The target is a Streptomyces killer toxin-like beta/gamma crystallin domain-containing protein from Cryptosporangium arvum. The site considered here spans strands and neighboring loops, with a mixture of charged, polar and aromatic side chains.

Target sequence: MSRKFHGGRNGMRKPTTVALTIVAMALAVLGWQSPALAVNEVACGTRTDLAKAWDVSGTHCYANAGAMSINLTNVTRLCAGNNVVSWTVWPTATSATQLRQNRWQCNYDVRFVKATRVSIS

The binder is a nanobody (VHH) with this starting sequence: DVQLVESGGGLVQPGGSLRLSCAASGRTSSIIITGWFRQAPGKAREFVVAIDEDGDISDAVSLEGRFTISRDNAKNTVYLQINSLRPEDTAVYYCASVRKSPYVSIIDESSYNYWGQGTLVTVSS

Here is the predicted structure of the unmutated complex.
Amino acid sequence: MSRKFHGGRNGMRKPTTVALTIVAMALAVLGWQSPALAVNEVACGTRTDLAKAWDVSGTHCYANAGAMSINLTNVTRLCAGNNVVSWTVWPTATSATQLRQNRWQCNYDVRFVKATRVSIS
Amino acid sequence: DVQLVESGGGLVQPGGSLRLSCAASGRTSSIIITGWFRQAPGKAREFVVAIDEDGDISDAVSLEGRFTISRDNAKNTVYLQINSLRPEDTAVYYCASVRKSPYVSIIDESSYNYWGQGTLVTVSS
């Protein structure tokens, strides 16, 4: 406690430096659970369990837990596969919302101007 | 306006294989998903596998790939191939389909608009 030799010294004034270390450790912890390679786009192939989006350019499949920025336009269908997925979607050019899907849930005939993020739990 | 008729059920021995058929007739152009459910004696009906109009397949992971769905568009028929049959696969198998809709939970039977009458598969031990 405060025995003080330094009572007010709260060597924790170093916490800012330690906070940088803590941020690195927090990133490492997040890296365990959602590393930079957590979500990535993969070829759809014959897999049935992937998160999948349909946009103007075709189909896009995503794997692994975590999150990823994406750039899909004119999205017409979203399916979760064997994943719990959240998509940042834009019904209009200026308004975004989150669309959350449980495993094996699809949204057909959607009309989102774009989708900008996918998150898989 | 859509009719689904299953066939191919019967008695099989463990380890055997069976192919079920689901023939669709009527106004089938509105169908976006066809799938299979099963109901074992005394149990709730459960999802097995489905295929959509683009050929994408959704299947129950617990079935370990023993169930394969395919479609013949010329015949408006969907098939379920069941391999390595086990006594716990004994059930009435139902074909079901989803009419075009913006929101579908593929594994939830309440999403399915049209149902066949079922075909019994019995795996004798």

Residues are numbered sequentially along each chain, not by an antibody scheme. All structures and binding effects described here are computed, not measured. Each trial modifies the working design, meaning the best so far, and replacements carry forward only where stated.

## Trial 1: Asp59→Trp

The starting nanobody has no reliably modelled pose, so Asp59 in CDR2 has no assignable contacts. Replacing it with bulky tryptophan is computed to be unfavorable. The pose remains uncertain and offers no explanation.

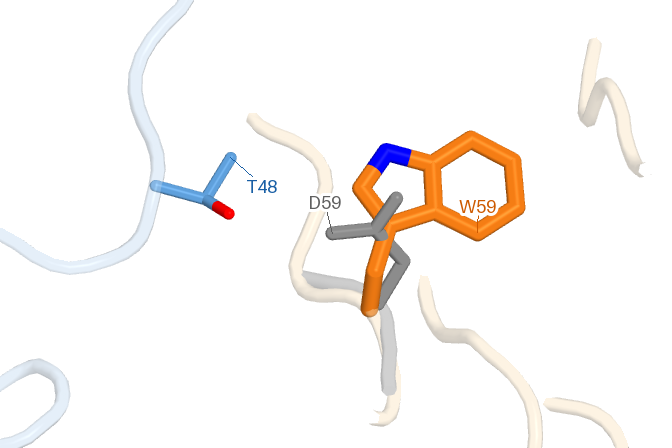
Binder Asp59→Trp with target Thr48, the old binder overlaid on the new pose; close-ups show old side chains gray, new ones orange and target residues blue. These views use one predicted model apiece and draw its polar contacts as dashes; the text goes by what most predictions agree on, which may be fewer bonds.

## Trial 2: Ile57→Arg

Arginine puts a positive charge in place of CDR2 Ile57, whose contacts are likewise unknown. The score is essentially unchanged, and the nanobody still cannot be placed reliably.

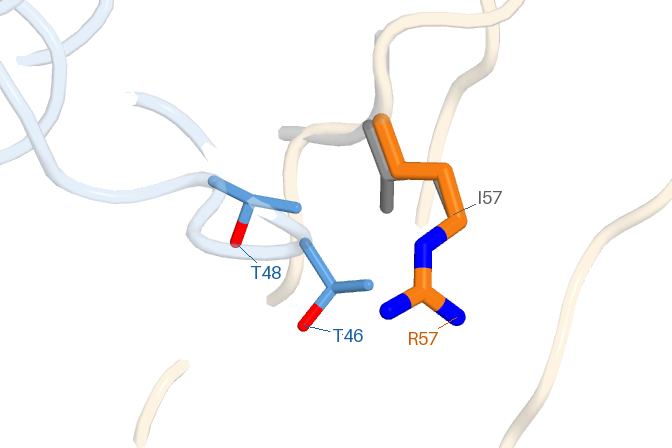
Binder Ile57→Arg with target Thr46 and Thr48.

## Trial 3: Ser105→Ala and Ile107→Ser

These CDR3 replacements remove a hydroxyl at one position and a hydrophobic side chain at another, neither with established partners. The variant is inferior by the score. Its pose is unresolved, and the two effects cannot be separated.

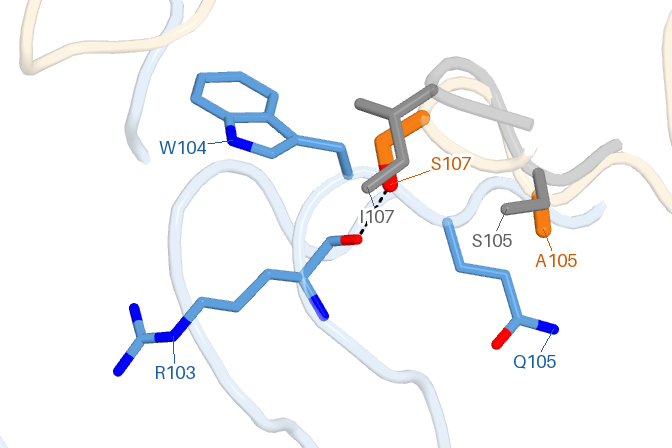
Binder Ser105→Ala and Ile107→Ser with target Arg103, Trp104 and Gln105.

## Trial 4: Glu53→Tyr and Ser58→Thr

Two CDR2 residues without defined contacts change together. The pair is predicted to strengthen binding and enters the working design.

A credible pose now emerges. Binder Tyr53 hydrogen-bonds to target Arg77 and lies against both Arg77 and Tyr108, while binder Thr58 rests on target Trp104. The added ring and methyl group plausibly suit these broad side chains, although neither replacement can be credited alone.

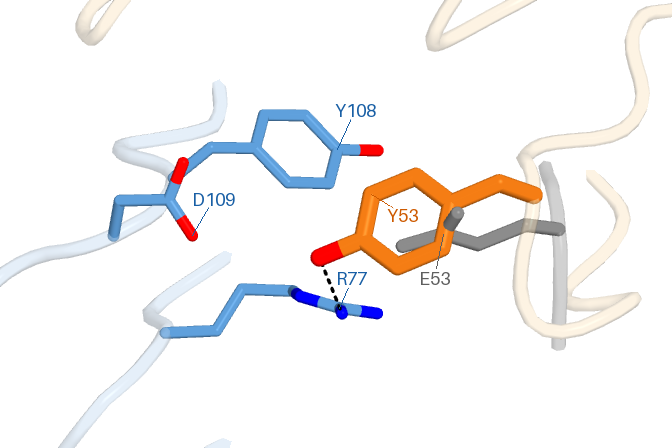
Binder Glu53→Tyr with target Arg77, Tyr108 and Asp109.

## Trial 5: Asp52→Tyr and Tyr103→Phe

CDR2 Asp52 forms a salt bridge with target Arg77 and a hydrogen bond to target Tyr108. CDR3 Tyr103 contacts and hydrogen-bonds to target Gln105. Replacing both is computed to be strongly unfavorable, and the pose becomes unreliable. Lost charge pairing, crowding at position 52 or the missing hydroxyl at 103 could contribute.

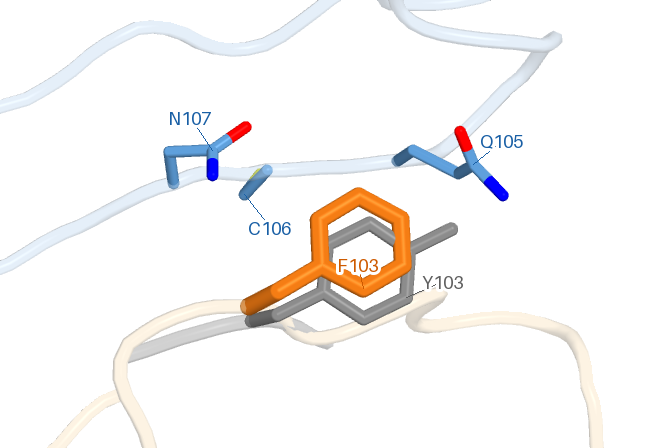
Binder Tyr103→Phe with target Gln105, Cys106 and Asn107.

## Trial 6: Asp56→Gly

Asp56 in CDR2 makes a salt bridge with target Lys52 and sits against target Trp54. Removing its side chain is predicted to weaken binding.

Glycine only grazes target Thr48, and binder Ile57 trades packing on Thr48 for a backbone hydrogen bond. Binder Asp52 also loses its salt bridge and hydrogen bond, suggesting that Asp56 both pairs with a charge and helps position the loop.

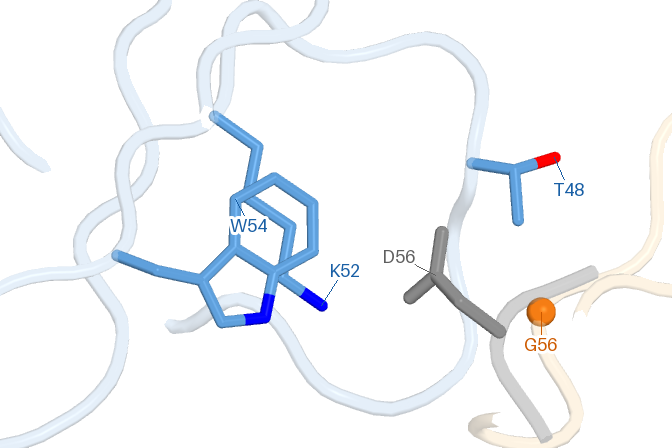
Binder Asp56→Gly with target Thr48, Lys52 and Trp54.

## Trial 7: Ile106→Tyr

CDR3 Ile106 packs against target Cys106 and shares a backbone hydrogen bond with target Trp104. The tyrosine variant is far inferior by the score and has no dependable pose. The larger ring may not fit where the two backbones approach closely.

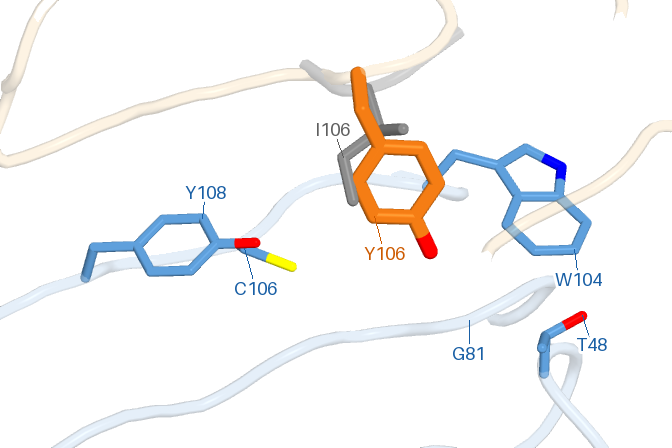
Binder Ile106→Tyr with target Thr48, Gly81, Trp104, Cys106 and Tyr108.

## Trial 8: Tyr53→Arg

Arginine replaces the CDR2 tyrosine that contacts target Arg77 and Tyr108. Predicted binding is about the same, so Tyr53 stays. Binder Arg53 gains a salt bridge with target Asp109 but lies near the positive Arg77, and these effects may cancel. Binder Ser105 also loses its hydrogen bond to target Gln105.

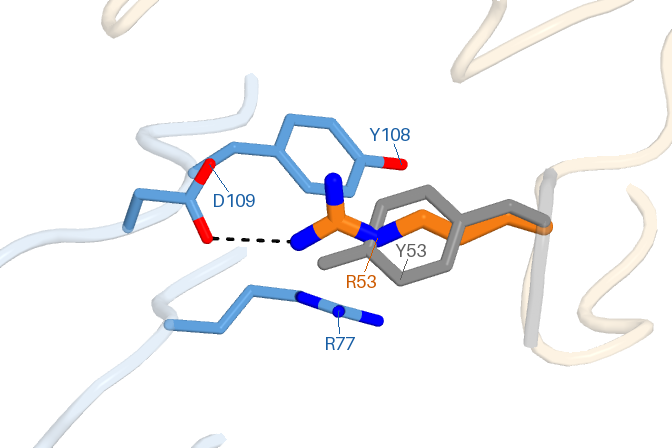
Binder Tyr53→Arg with target Arg77, Tyr108 and Asp109.

## Trial 9: Ser105→Asp

In the working design, CDR3 Ser105 hydrogen-bonds to target Gln105. Aspartate here is computed to be neutral and is not kept. It rests against Gln105 without that bond, which suggests the bond contributes little.

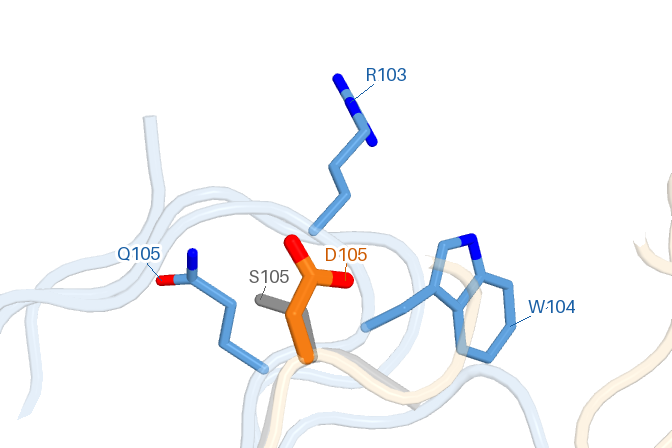
Binder Ser105→Asp with target Arg103, Trp104 and Gln105.

## Trial 10: Lys100→Arg

CDR3 Lys100 makes only marginal contact with target Asp109. Its replacement by arginine is predicted to strengthen binding and is retained. Arg100 forms a salt bridge with Asp109, probably because its longer reach and broad guanidinium group engage the carboxylate more readily.

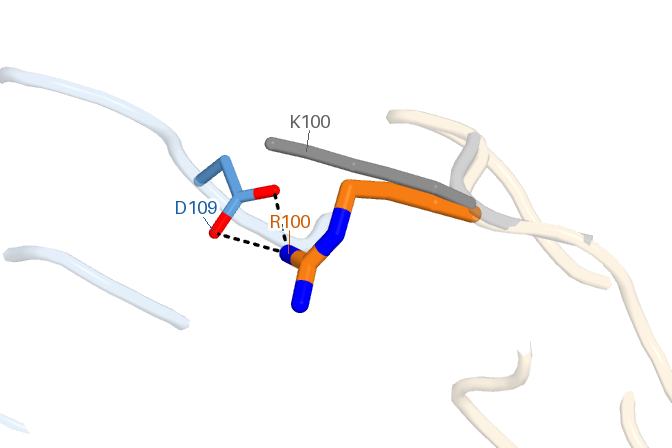
Binder Lys100→Arg with target Asp109.

## Trial 11: Asp56→Ile and Ile106→Val

Binder Asp56 pairs with target Lys52, while binder Ile106 meets target Cys106 and the Trp104 backbone. Changing both is predicted to weaken binding greatly, leaving no trustworthy pose. Losing the acid is a plausible cause, consistent with trial 6, but the shorter side chain at 106 may also matter.

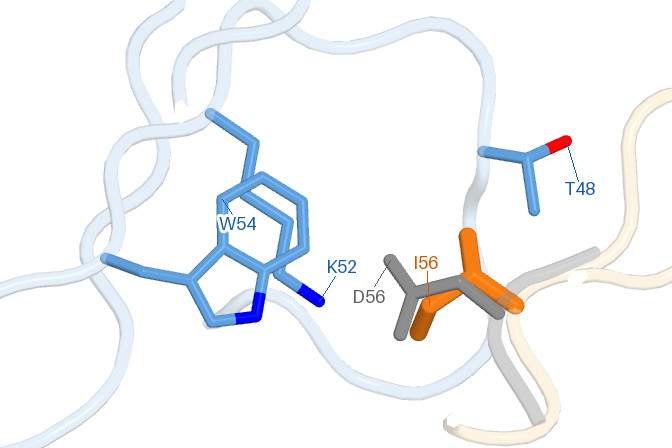
Binder Asp56→Ile with target Thr48, Lys52 and Trp54.

## Trial 12: Ile32→Leu

CDR1 Ile32, which lies against target Tyr108, becomes its isomer leucine. The variant is superior by the score and becomes the working design. Leu32 touches the same residue, so the contacts do not explain the gain, though its different branching may fit the ring better.

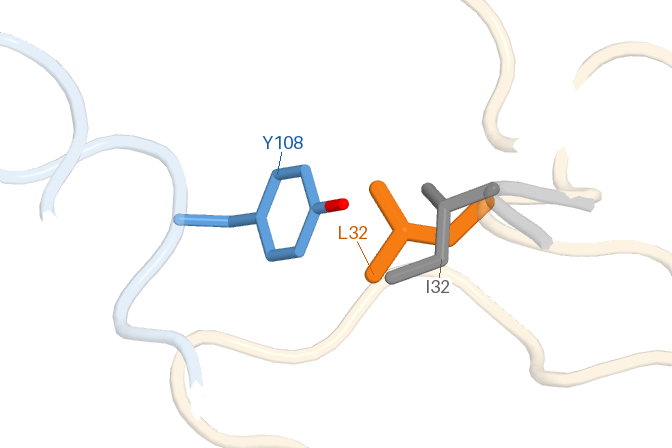
Binder Ile32→Leu with target Tyr108.

## Trial 13: Leu32→Phe and Ile33→Thr

Both CDR1 residues pack against target Tyr108. Enlarging one and making the other more polar is computed to be highly unfavorable. The nanobody's placement becomes uncertain, and crowding, lost hydrophobic contact or both could be responsible.

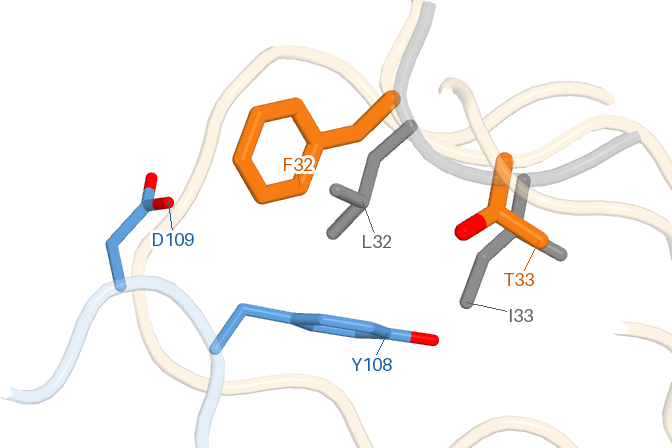
Binder Leu32→Phe and Ile33→Thr with target Tyr108 and Asp109.

## Trial 14: Arg100→Pro

Proline replaces the CDR3 arginine that pairs with target Asp109. The result is markedly inferior by the score.

Pro100 packs against target Tyr108 instead, and the backbone hydrogen bond with Tyr108 shifts from binder Pro102 to Ser101, while Pro102 bonds to target Asn107. Binder Leu32 loses its packing on Tyr108, and binder Ser105 its bond to target Gln105. Proline appears to rearrange the loop as well as removing the salt bridge.

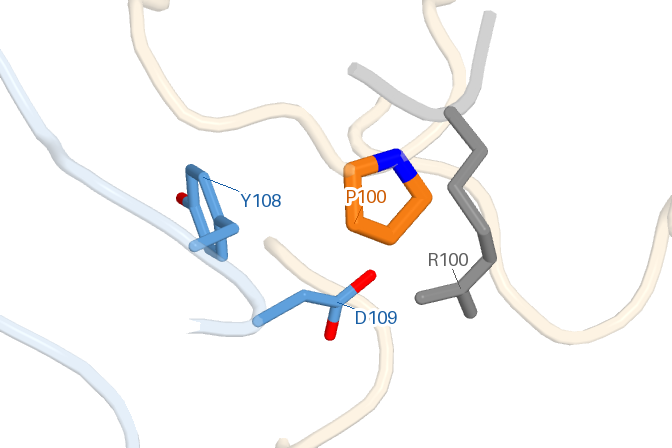
Binder Arg100→Pro with target Tyr108 and Asp109.

## Trial 15: Asp59→Glu

CDR2 Asp59 hydrogen-bonds to target Thr48. Lengthening it to glutamate is computed to be favorable, and the replacement carries forward. Glu59 has a backbone hydrogen bond to Thr48, while binder Tyr53 stops packing against target Arg77. These changes do not clearly account for the improvement.

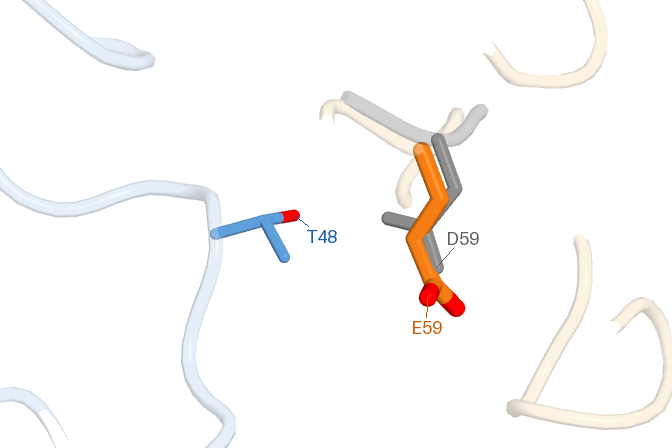
Binder Asp59→Glu with target Thr48.

## Trial 16: Ile57→Asn

Ile57 in CDR2 rests on target Thr48. Polar asparagine in its place is predicted to weaken binding. Asn57 scarcely reaches Thr48, and binder Asp54 loses its packing against target Arg77. Reduced nonpolar contact is a likely cause; arginine, neutral in trial 2, has a long aliphatic stem, although it was tried before a pose was established.

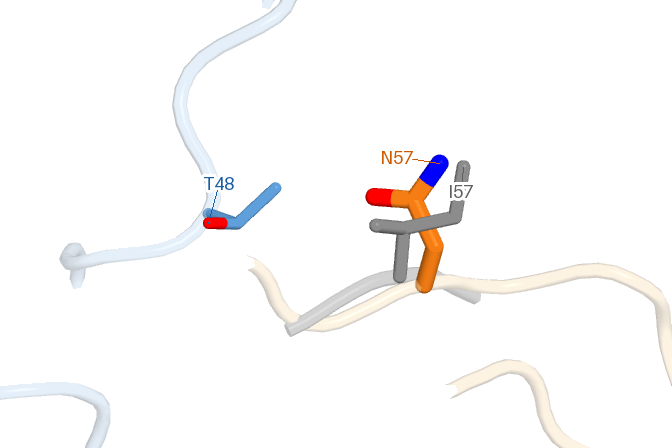
Binder Ile57→Asn with target Thr48.

## Trial 17: Tyr103→Val

Small, nonpolar valine replaces CDR3 Tyr103, which packs against and hydrogen-bonds to target Gln105. This variant is superior by the score and is kept.

Val103 preserves the packing, but neither it nor binder Ser105 hydrogen-bonds to Gln105. Binder Tyr53 regains its packing against target Arg77. Valine's preference for extended conformations may support the neighboring backbone pairing. The dispensable hydroxyl also points to Asp52→Tyr as the likelier problem in trial 5.

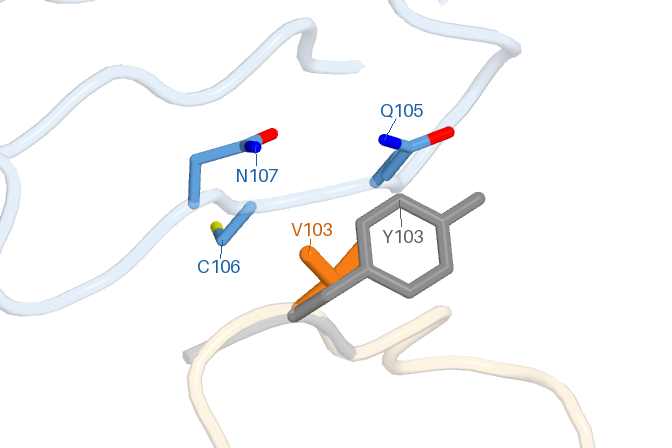
Binder Tyr103→Val with target Gln105, Cys106 and Asn107.

## Final design and target preferences

The best design combines Ile32→Leu, Glu53→Tyr, Ser58→Thr, Asp59→Glu, Lys100→Arg and Tyr103→Val. It is far superior to the start by the score, and its interface is confidently predicted.

Final sequence: DVQLVESGGGLVQPGGSLRLSCAASGRTSSILITGWFRQAPGKAREFVVAIDYDGDITEAVSLEGRFTISRDNAKNTVYLQINSLRPEDTAVYYCASVRRSPVVSIIDESSYNYWGQGTLVTVSS

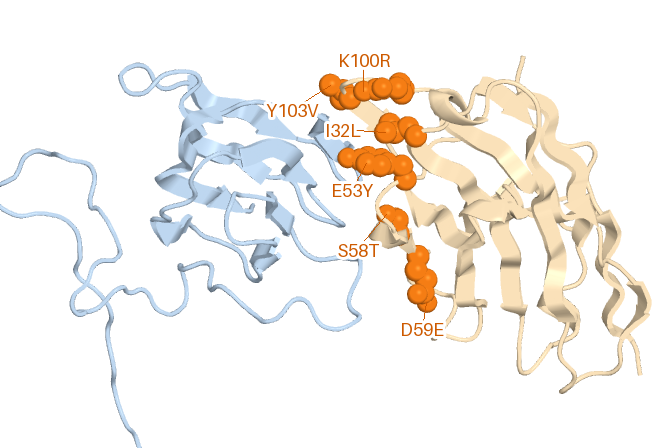
The final complex, with the target pale blue, the binder pale orange and side chains that differ from the start as orange spheres.

The predictions favor complementary charges: binder Asp52 and Asp54 against target Arg77, binder Asp56 against target Lys52, and binder Arg100 against target Asp109. They also favor a CDR3 that runs along the target backbone, with binder Pro102, Val104 and Ile106 hydrogen-bonded to target Tyr108, Cys106 and Trp104, respectively.

Nonpolar packing completes the modelled interface. Binder Leu32, Ile33, Tyr53 and Val104 surround target Tyr108, binder Thr58 and Ile107 cover target Trp104, and binder Ile57 meets target Thr48. Glutamate is preferred at binder position 59 and compact valine at 103, while hydrogen bonds to target Gln105 appear optional.

The predictions disfavor glycine at binder position 56, asparagine at 57, tryptophan at 59, proline at 100 and tyrosine at 106. Paired replacements argue, less directly, against losing the acid at 52, enlarging position 32 or making 33 or 107 polar.